The target is gamma-glutamylcyclotransferase from Acidimicrobiales.

Target sequence: MPPLFVYGTLMPGHLRWAVLEPHAVGWRPAAVEGRTYDSGRGWPAAVFAPGDDLVRGWAVDLDPDVADVVLAHLDEVEGVDAGLFRRVEVALLGGEPVVAYEWASATGDMVAIDAWDGTDEA

Starting minibinder sequence: SAKEIANRLYERLLKKYPGPEFKEVVEESERRADKFLSKLDLNMASEEEFINKAIAMREVMKIVKEVLRRRGVKVPESATSILTLKFVLSHI

Predicted starting complex, target first:
Amino acid sequence: MPPLFVYGTLMPGHLRWAVLEPHAVGWRPAAVEGRTYDSGRGWPAAVFAPGDDLVRGWAVDLDPDVADVVLAHLDEVEGVDAGLFRRVEVALLGGEPVVAYEWASATGDMVAIDAWDGTDEA
Amino acid sequence: SAKEIANRLYERLLKKYPGPEFKEVVEESERRADKFLSKLDLNMASEEEFINKAIAMREVMKIVKEVLRRRGVKVPESATSILTLKFVLSHI
Repeated sequence: MPPLFVYGTLMPGHLRWAVLEPHAVGWRPAAVEGRTYDSGRGWPAAVFAPGDDLVRGWAVDLDPDVADVVLAHLDEVEGVDAGLFRRVEVALLGGEPVVAYEWASATGDMVAIDAWDGTDEA
Repeated sequence: SAKEIANRLYERLLKKYPGPEFKEVVEESERRADKFLSKLDLNMASEEEFINKAIAMREVMKIVKEVLRRRGVKVPESATSILTLKFVLSHI
């Protein structure tokens, strides 16, 4: 099972980390090529694409016995059926495959940011 | 669905640990989780719904771990995760 890459409110020390923490066996800083946007609503949205910009976050190793349930739950939470985020497989810097949630809708007036920094720190 | 997958894992867990000691852990943990979760709106149509789901996962996991520790029942960590997911997702 590839790690889950998180870059927003699901990161360690952030509001939604508690969704993952009971089911995580390890986590480490990581990055994926792409751009992070501030939604203006208290959460970020990333679009992954090759280039010079990075989405900074964490690679989280989930307990393989429950990883499928956790990802199915995140699909529901991230509005995948409504077309808000989509679950994708992308590569970390260095080539390691990870699963992540990328914004699947218009970026509109969202402001590009370097990283989600802590406006929602727990 | 996440609820259906969690239910299947939960049923397998109960078959793997059929003894009365684990059954009592499950029953007490479920009662305490349900009491806590009934105070929490997990189905609001708002962004605060995500925060409540995170709170639910963290607090129910603490309940399960505390009941296991107090009753002296030893199971793999994945059992704790399965119970937590089962109890939380039952309220969604």

All structures here are computed, and each outcome comes from comparing predicted interfaces rather than from measurement.

Rank L85H against the starting design, which is the first parent sequence: which is predicted to bind the target more strongly? The parent is, by a wide margin. Leu85, on binder helix 4, rests against the target's His23, Val66 and Val69. With histidine there, the binder cannot be placed reliably on the target. A polar ring probably suits the two valines much less well than leucine does.

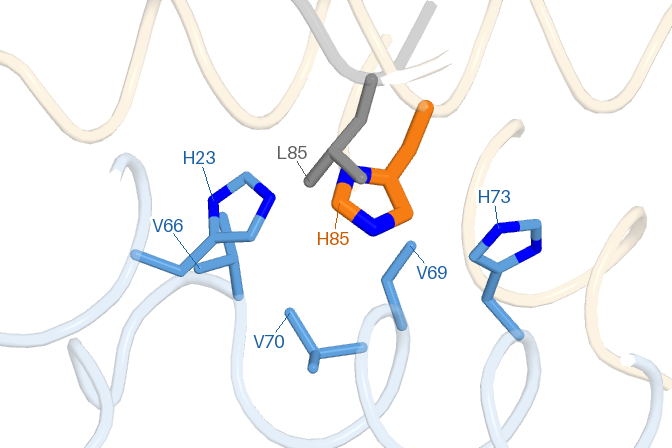
L85H beside target His23, Val66, Val69, Val70 and His73, with the old side chain gray, the new one orange and target residues blue. These views use one predicted model apiece and draw its polar contacts as dashes; the description keeps to bonds found in a majority of the models.

What's the likely effect of L89D? A large loss in predicted binding. Leu89 lies one turn further along binder helix 4 and covers target His73, whereas the aspartate variant has no dependable bound arrangement. Aspartate is shorter, charged and costly to strip of water, so it is plausibly a poor substitute for that nonpolar cover.

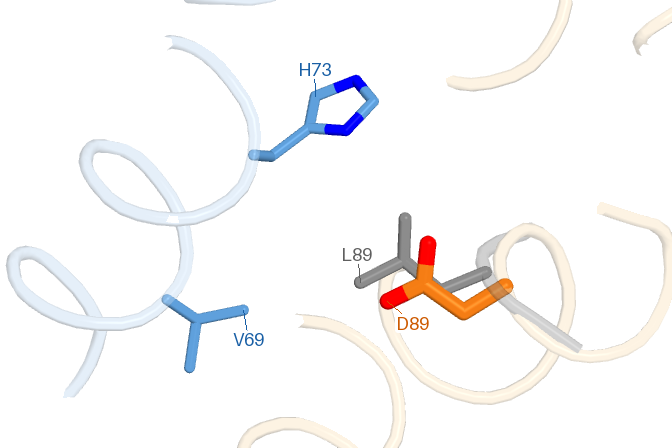
L89D near target Val69 and His73, with the variant laid onto the parent's pose.

Does E47R strengthen how the binder holds onto the target? No, predicted binding stays roughly where it was. Glu47, on binder helix 3, only grazes target Arg41 and Trp43. The arginine instead meets Glu121 and Ala122 at the end of the target chain. An acidic partner suits arginine, but the exchange brings no clear advantage, and the parent sequence is kept.

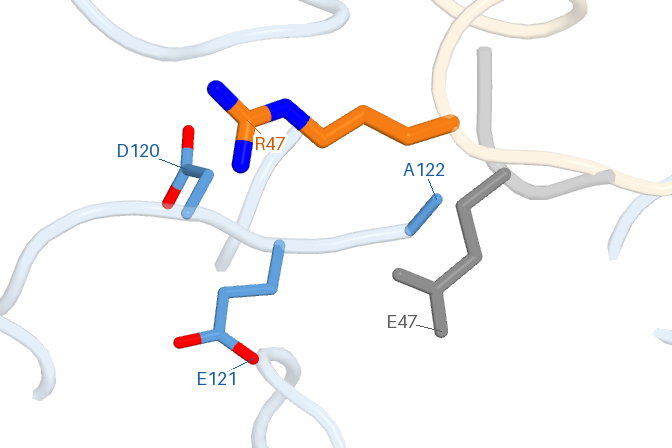
E47R near target Asp120, Glu121 and Ala122, with the old binder laid onto the new pose.

Rank L9K+E77R against the parent sequence: which should bind more strongly? The variant is predicted to be much stronger. On binder helix 1, Leu9 hardly reaches target Asp65 and Val69. Lys9 hydrogen-bonds to the backbone of Asp65, forms a salt bridge with target Asp68 and lies against Val69. On binder helix 4, Glu77 has no steady partner, while Arg77 brushes target Val25 and Asp63. Binder Thr84 also gains contact with target His23.

Both mutations bring positive charge toward an acidic stretch of the target. The lysine's contacts look more substantial, but this step does not separate the two effects. Both are carried forward in the new parent sequence.

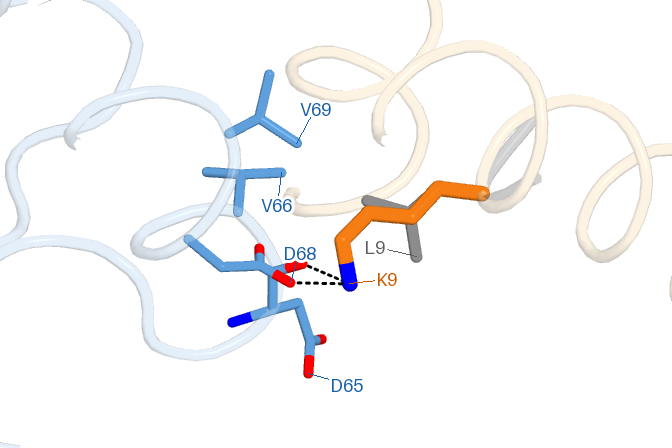
L9K with target Asp65, Val66, Asp68 and Val69.

What's the likely effect of L85I+L89Y? Binding is expected to fall sharply. Binder Ile85 keeps target His23 and Val69 but loses Val66, while binder Tyr89 stays against target His73 and adds hydrogen bonds to it and to Glu76. Elsewhere, binder Met57 and Ile82 gain target His73 and Val66 respectively, and binder Ala54 and Thr84 lose target Ala18 and His23. The new shapes may shift how helix 4 sits, at a cost that the added hydrogen bonds do not repay.

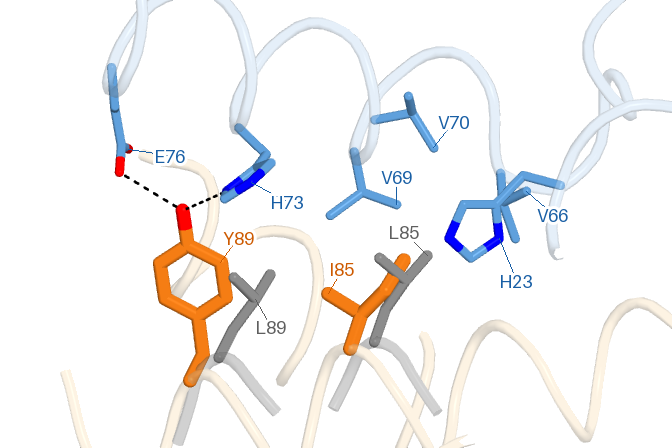
L85I+L89Y among target His23, Val66, Val69, Val70, His73 and Glu76.

Does I5V+L85V strengthen the binder's hold? No, modelled binding gets far weaker. In the parent, binder Ile5 and Leu85 converge on target Val69 from helices 1 and 4, and Leu85 also reaches target His23 and Val66. The variant has no trustworthy placement. Valine is still nonpolar, but shortening both side chains probably leaves the patch underfilled.

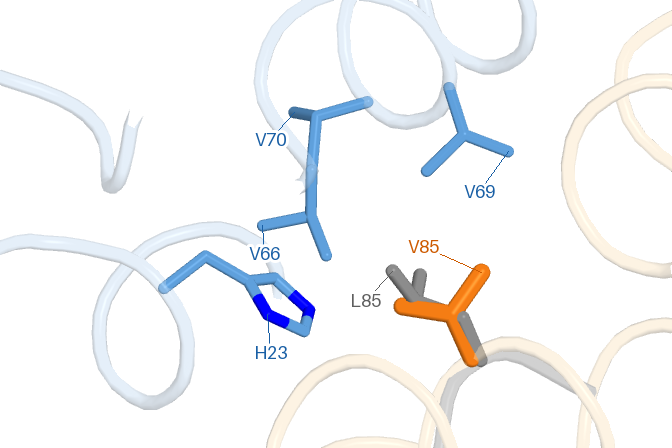
L85V facing target His23, Val66, Val69 and Val70.

Between I5T+S78F and the parent sequence, which should bind more strongly? The prediction heavily favors the parent. Binder Thr5 still touches target Val69, though with less nonpolar surface than isoleucine offers. On binder helix 4, Phe78 stays against target Asp65 but cannot make serine's hydrogen bond to it. Binder Ala54 and Thr84 also let go of target Ala18 and His23. Either mutation, or both, could account for the loss.

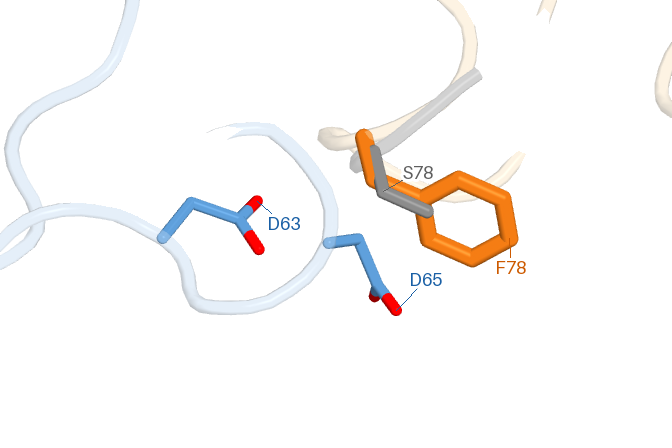
S78F next to target Asp63 and Asp65.

What's the likely effect of K53E? A gain in predicted binding. Lys53, on binder helix 3, makes only glancing contact with target Val19, His73 and Val77. Glu53 settles against Val19 and His73 and hydrogen-bonds to the histidine, although binder Ala54 loses target Ala18. A carboxylate can accept a hydrogen bond from histidine and probably suits the nearby target Arg16 better than a positive charge does. K53E joins the parent sequence.

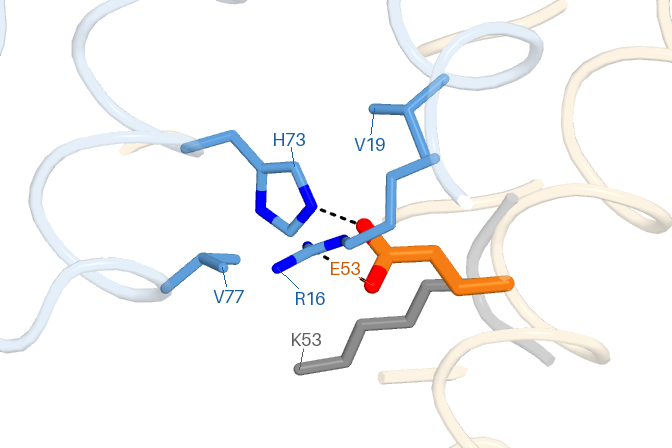
K53E with target Arg16, Val19, His73 and Val77.

Does F50A+I51S tighten the binder's grip? No, computed binding is about the same. On binder helix 3, Phe50 leans on target Arg16, which Ala50 scarcely reaches, and Ser51 keeps the contact that Ile51 makes with target Leu15. Giving up so much nonpolar bulk to so little effect suggests that this edge of the interface contributes modestly. The pair is not carried forward.

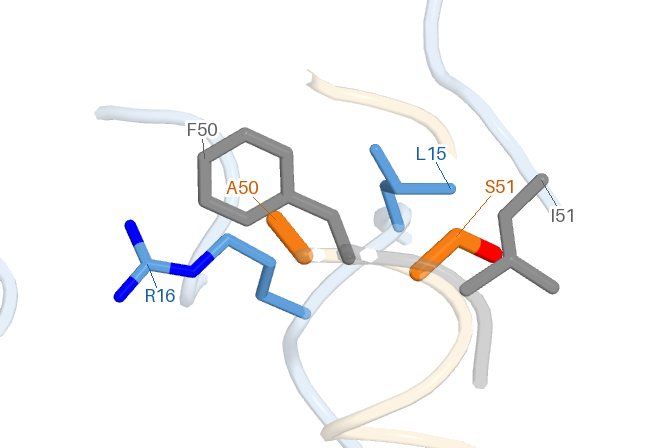
F50A+I51S beside target Leu15 and Arg16.

Rank S1Y against the parent sequence: which is expected to bind more strongly? The parent is. Ser1, at the binder's amino terminus, lightly touches target Glu76. Tyr1 lies against target Ala72 and has a backbone hydrogen bond with Glu76. These added contacts do not explain the decline.

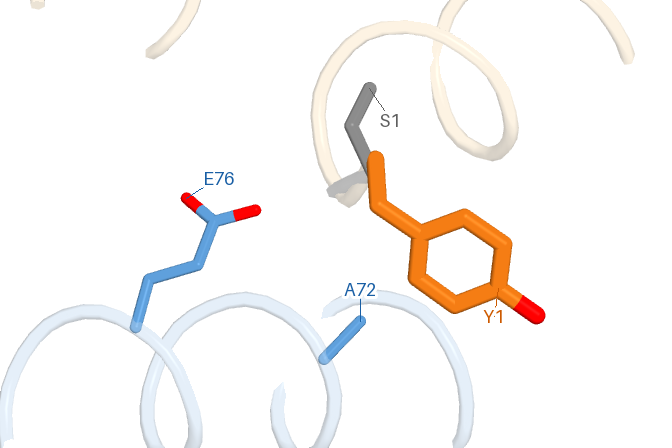
S1Y near target Ala72 and Glu76.

What's the likely effect of E53L? A steep drop in modelled binding. Binder Leu53 still touches target His73, but the glutamate's hydrogen bond to that ring is gone, as is its contact with target Val19. Since lysine and leucine both fare worse than glutamate, the position appears to want a negatively charged hydrogen-bond acceptor.

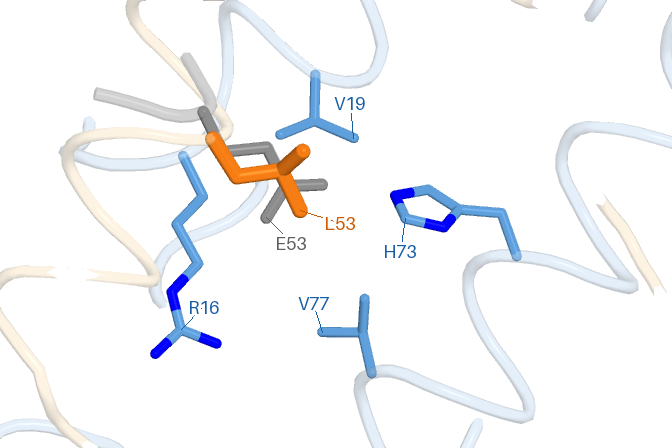
E53L with target Arg16, Val19, His73 and Val77.

Does F50I strengthen how the binder holds the target? No, predicted binding gets much weaker. Binder Phe50 rests on target Arg16, and with isoleucine the complex has no convincing arrangement. Loss of the ring is an unlikely explanation by itself, because alanine is tolerated here alongside I51S. Isoleucine branches close to the backbone and may fit this spot awkwardly, though no contacts confirm that.

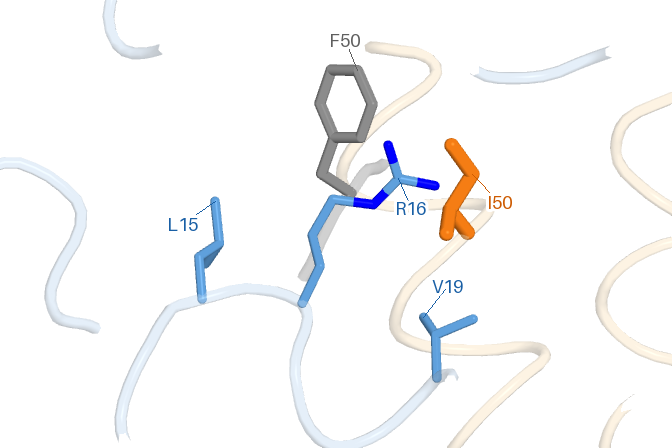
F50I near target Leu15, Arg16 and Val19, with the variant laid onto the parent's pose.

Which should bind more strongly, S78L or the parent sequence? The parent is far ahead in the prediction. Binder Leu78 remains next to target Asp65 but loses the serine's hydrogen bond, just as phenylalanine does. This step isolates the position, and it suggests that the carboxylate wants a small hydrogen-bond donor beside it and tolerates a greasy neighbor poorly.

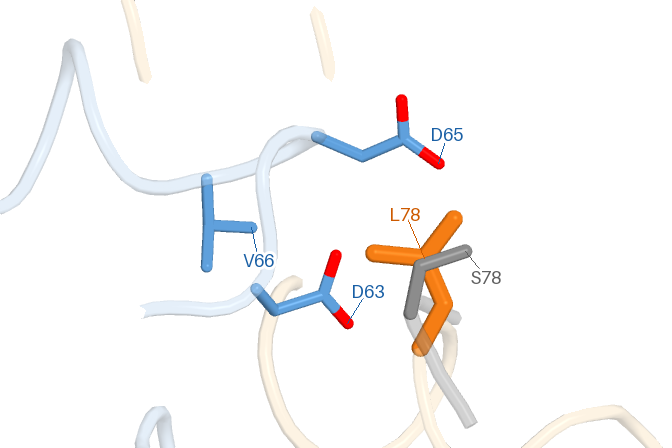
S78L beside target Asp63, Asp65 and Val66.

What's the likely effect of K9H? No real change in expected binding. Binder His9 gives up the lysine's hydrogen bond to the backbone of target Asp65 and replaces the salt bridge to target Asp68 with a hydrogen bond. It still touches target Val69, as binder Ala6 now does too. One polar link to Asp68 seems able to stand in for another. The parent sequence keeps Lys9.

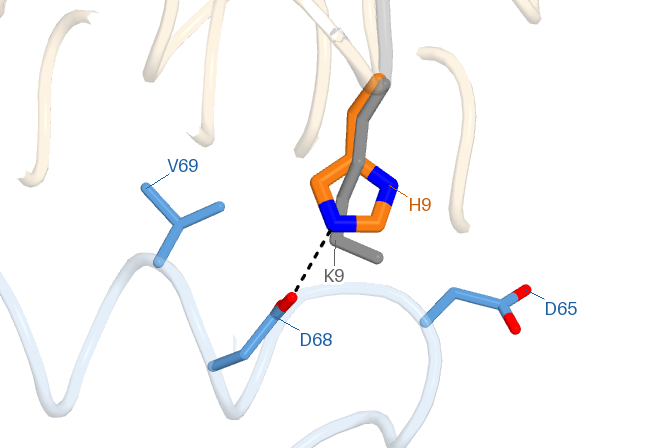
K9H with target Asp65, Asp68 and Val69.

Does L85Y improve the binder's hold? No, computed binding weakens greatly. Binder Leu85 touches target His23, Val66, Val69 and, in this parent, Val70. Tyr85 trades Val66 for target His73, and binder Leu89 loses its own contact with that histidine. The larger ring may crowd its neighbor out. Like the earlier substitutions here, it points to a site closely matched to leucine's size and shape.

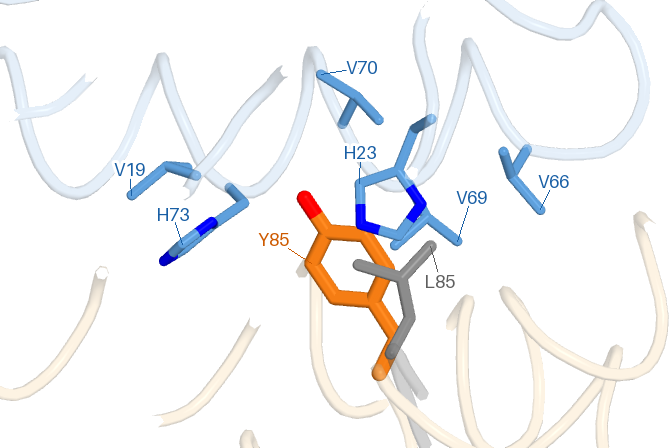
L85Y among target Val19, His23, Val66, Val69, Val70 and His73.

Rank K9H+A54L against the parent sequence: which is predicted to bind more strongly? The parent is, by a long way. Ala54, on binder helix 3, sits just within reach of target Leu15, Arg16, Ala18 and Val19. The variant cannot be docked with confidence, so neither new side chain has reliable contacts. Because K9H alone is about neutral, suspicion falls on Leu54, which probably needs more room than the target leaves.

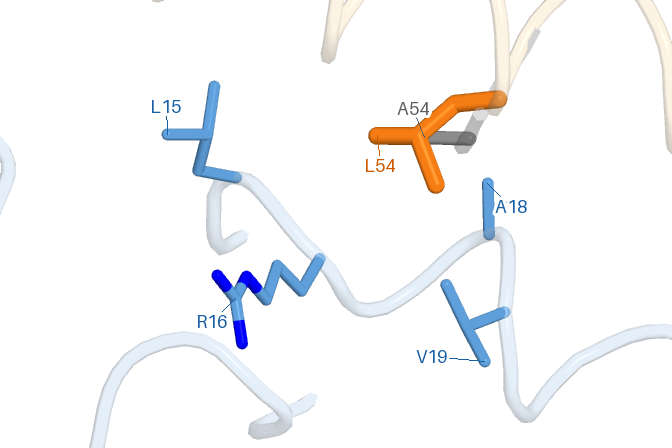
A54L facing target Leu15, Arg16, Ala18 and Val19.

What's the likely effect of M61A? Binding is predicted to improve. Both methionine and alanine at this position on binder helix 3 touch target Pro22. Elsewhere, binder Ala6 gains target Val69, and binder Phe50 loses target Arg16. A methyl group may be all the proline needs, letting the binder settle more comfortably, although the contacts give no firm explanation. M61A is carried into the parent sequence.

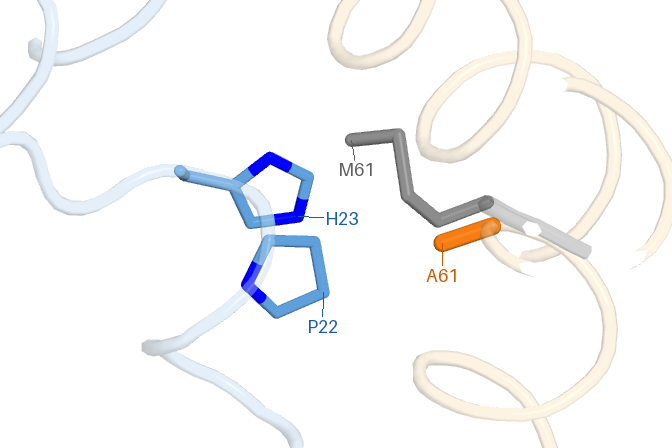
M61A next to target Pro22 and His23.

Does A2L+A61Y strengthen the binder's grip? No, modelled binding is far weaker. On binder helix 1, Leu2 keeps target Ala72 and His73 and adds Val69, but Ala2's backbone hydrogen bond to target Glu76 disappears. Binder Tyr61 still meets target Pro22. Binder Met57 gains target Ala18 and Pro22, and binder Arg58 gains Ala18, while binder Ala6 and Thr84 lose target Val69 and His23. The added bulk may tilt the binder, though neither mutation can be blamed alone.

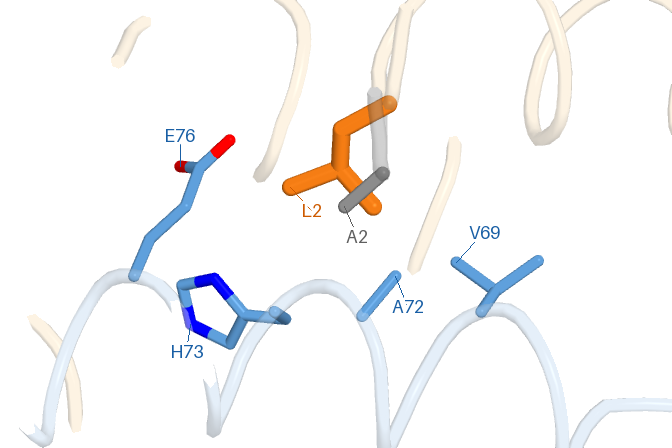
A2L with target Val69, Ala72, His73 and Glu76.

Between S1N and the parent sequence, which should bind more strongly? The parent is predicted to be much stronger. Binder Ser1 only skims target Glu76, yet the asparagine variant has no reliable bound position. So light a contact does not explain so large an effect.

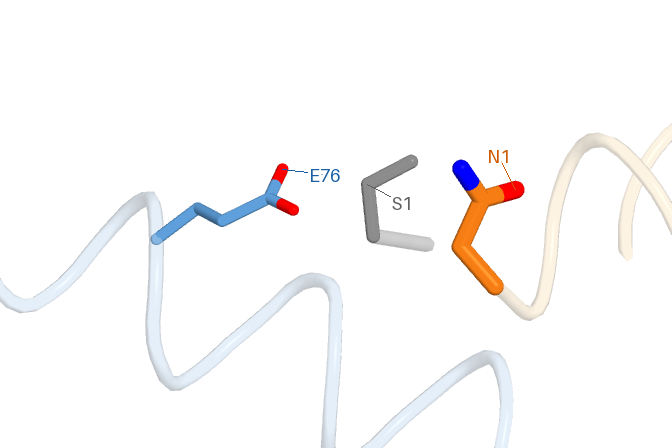
S1N near target Glu76, with the variant laid onto the parent's pose.

The best design in the series carries L9K+K53E+M61A+E77R. It has a confidently modelled interface and is predicted to bind far better than the starting design.

Its sequence: SAKEIANRKYERLLKKYPGPEFKEVVEESERRADKFLSKLDLNMASEEEFINEAIAMREVAKIVKEVLRRRGVKVPRSATSILTLKFVLSHI

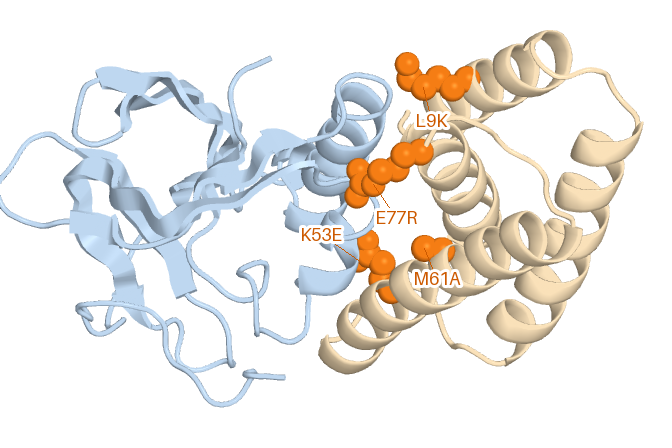
The whole final complex, with the target pale blue, the binder pale orange and the side chains that differ from the start as orange spheres.

The predictions favor a binder with a closely fitted nonpolar center. Binder Leu85 sits on target His23, Val66 and Val69, flanked by binder Ile5 on Val69 and binder Leu89 on target His73. Every variant that replaces one of these three fares much worse, although Ile5 is only changed together with other positions.

Around that center, they favor polar side chains matched to their partners. Binder Ser78 hydrogen-bonds to target Asp65, and binder Lys9 pairs with target Asp68, with histidine serving about as well. Binder Glu53 hydrogen-bonds to target His73 and, in the final complex, forms a salt bridge with target Arg16. Binder Arg77 is retained, but its own contribution is untested.

Small residues are favored at binder positions 1, 54 and 61, and possibly at 2, whose backbone bonds to target Glu76. Binder positions 47, 50 and 51 allow some change, though not isoleucine at 50. The changes to avoid, on these predictions, are polar or reshaped side chains in place of the central leucines, nonpolar ones in place of binder Glu53 or Ser78, and extra bulk where a serine or alanine already reaches the target.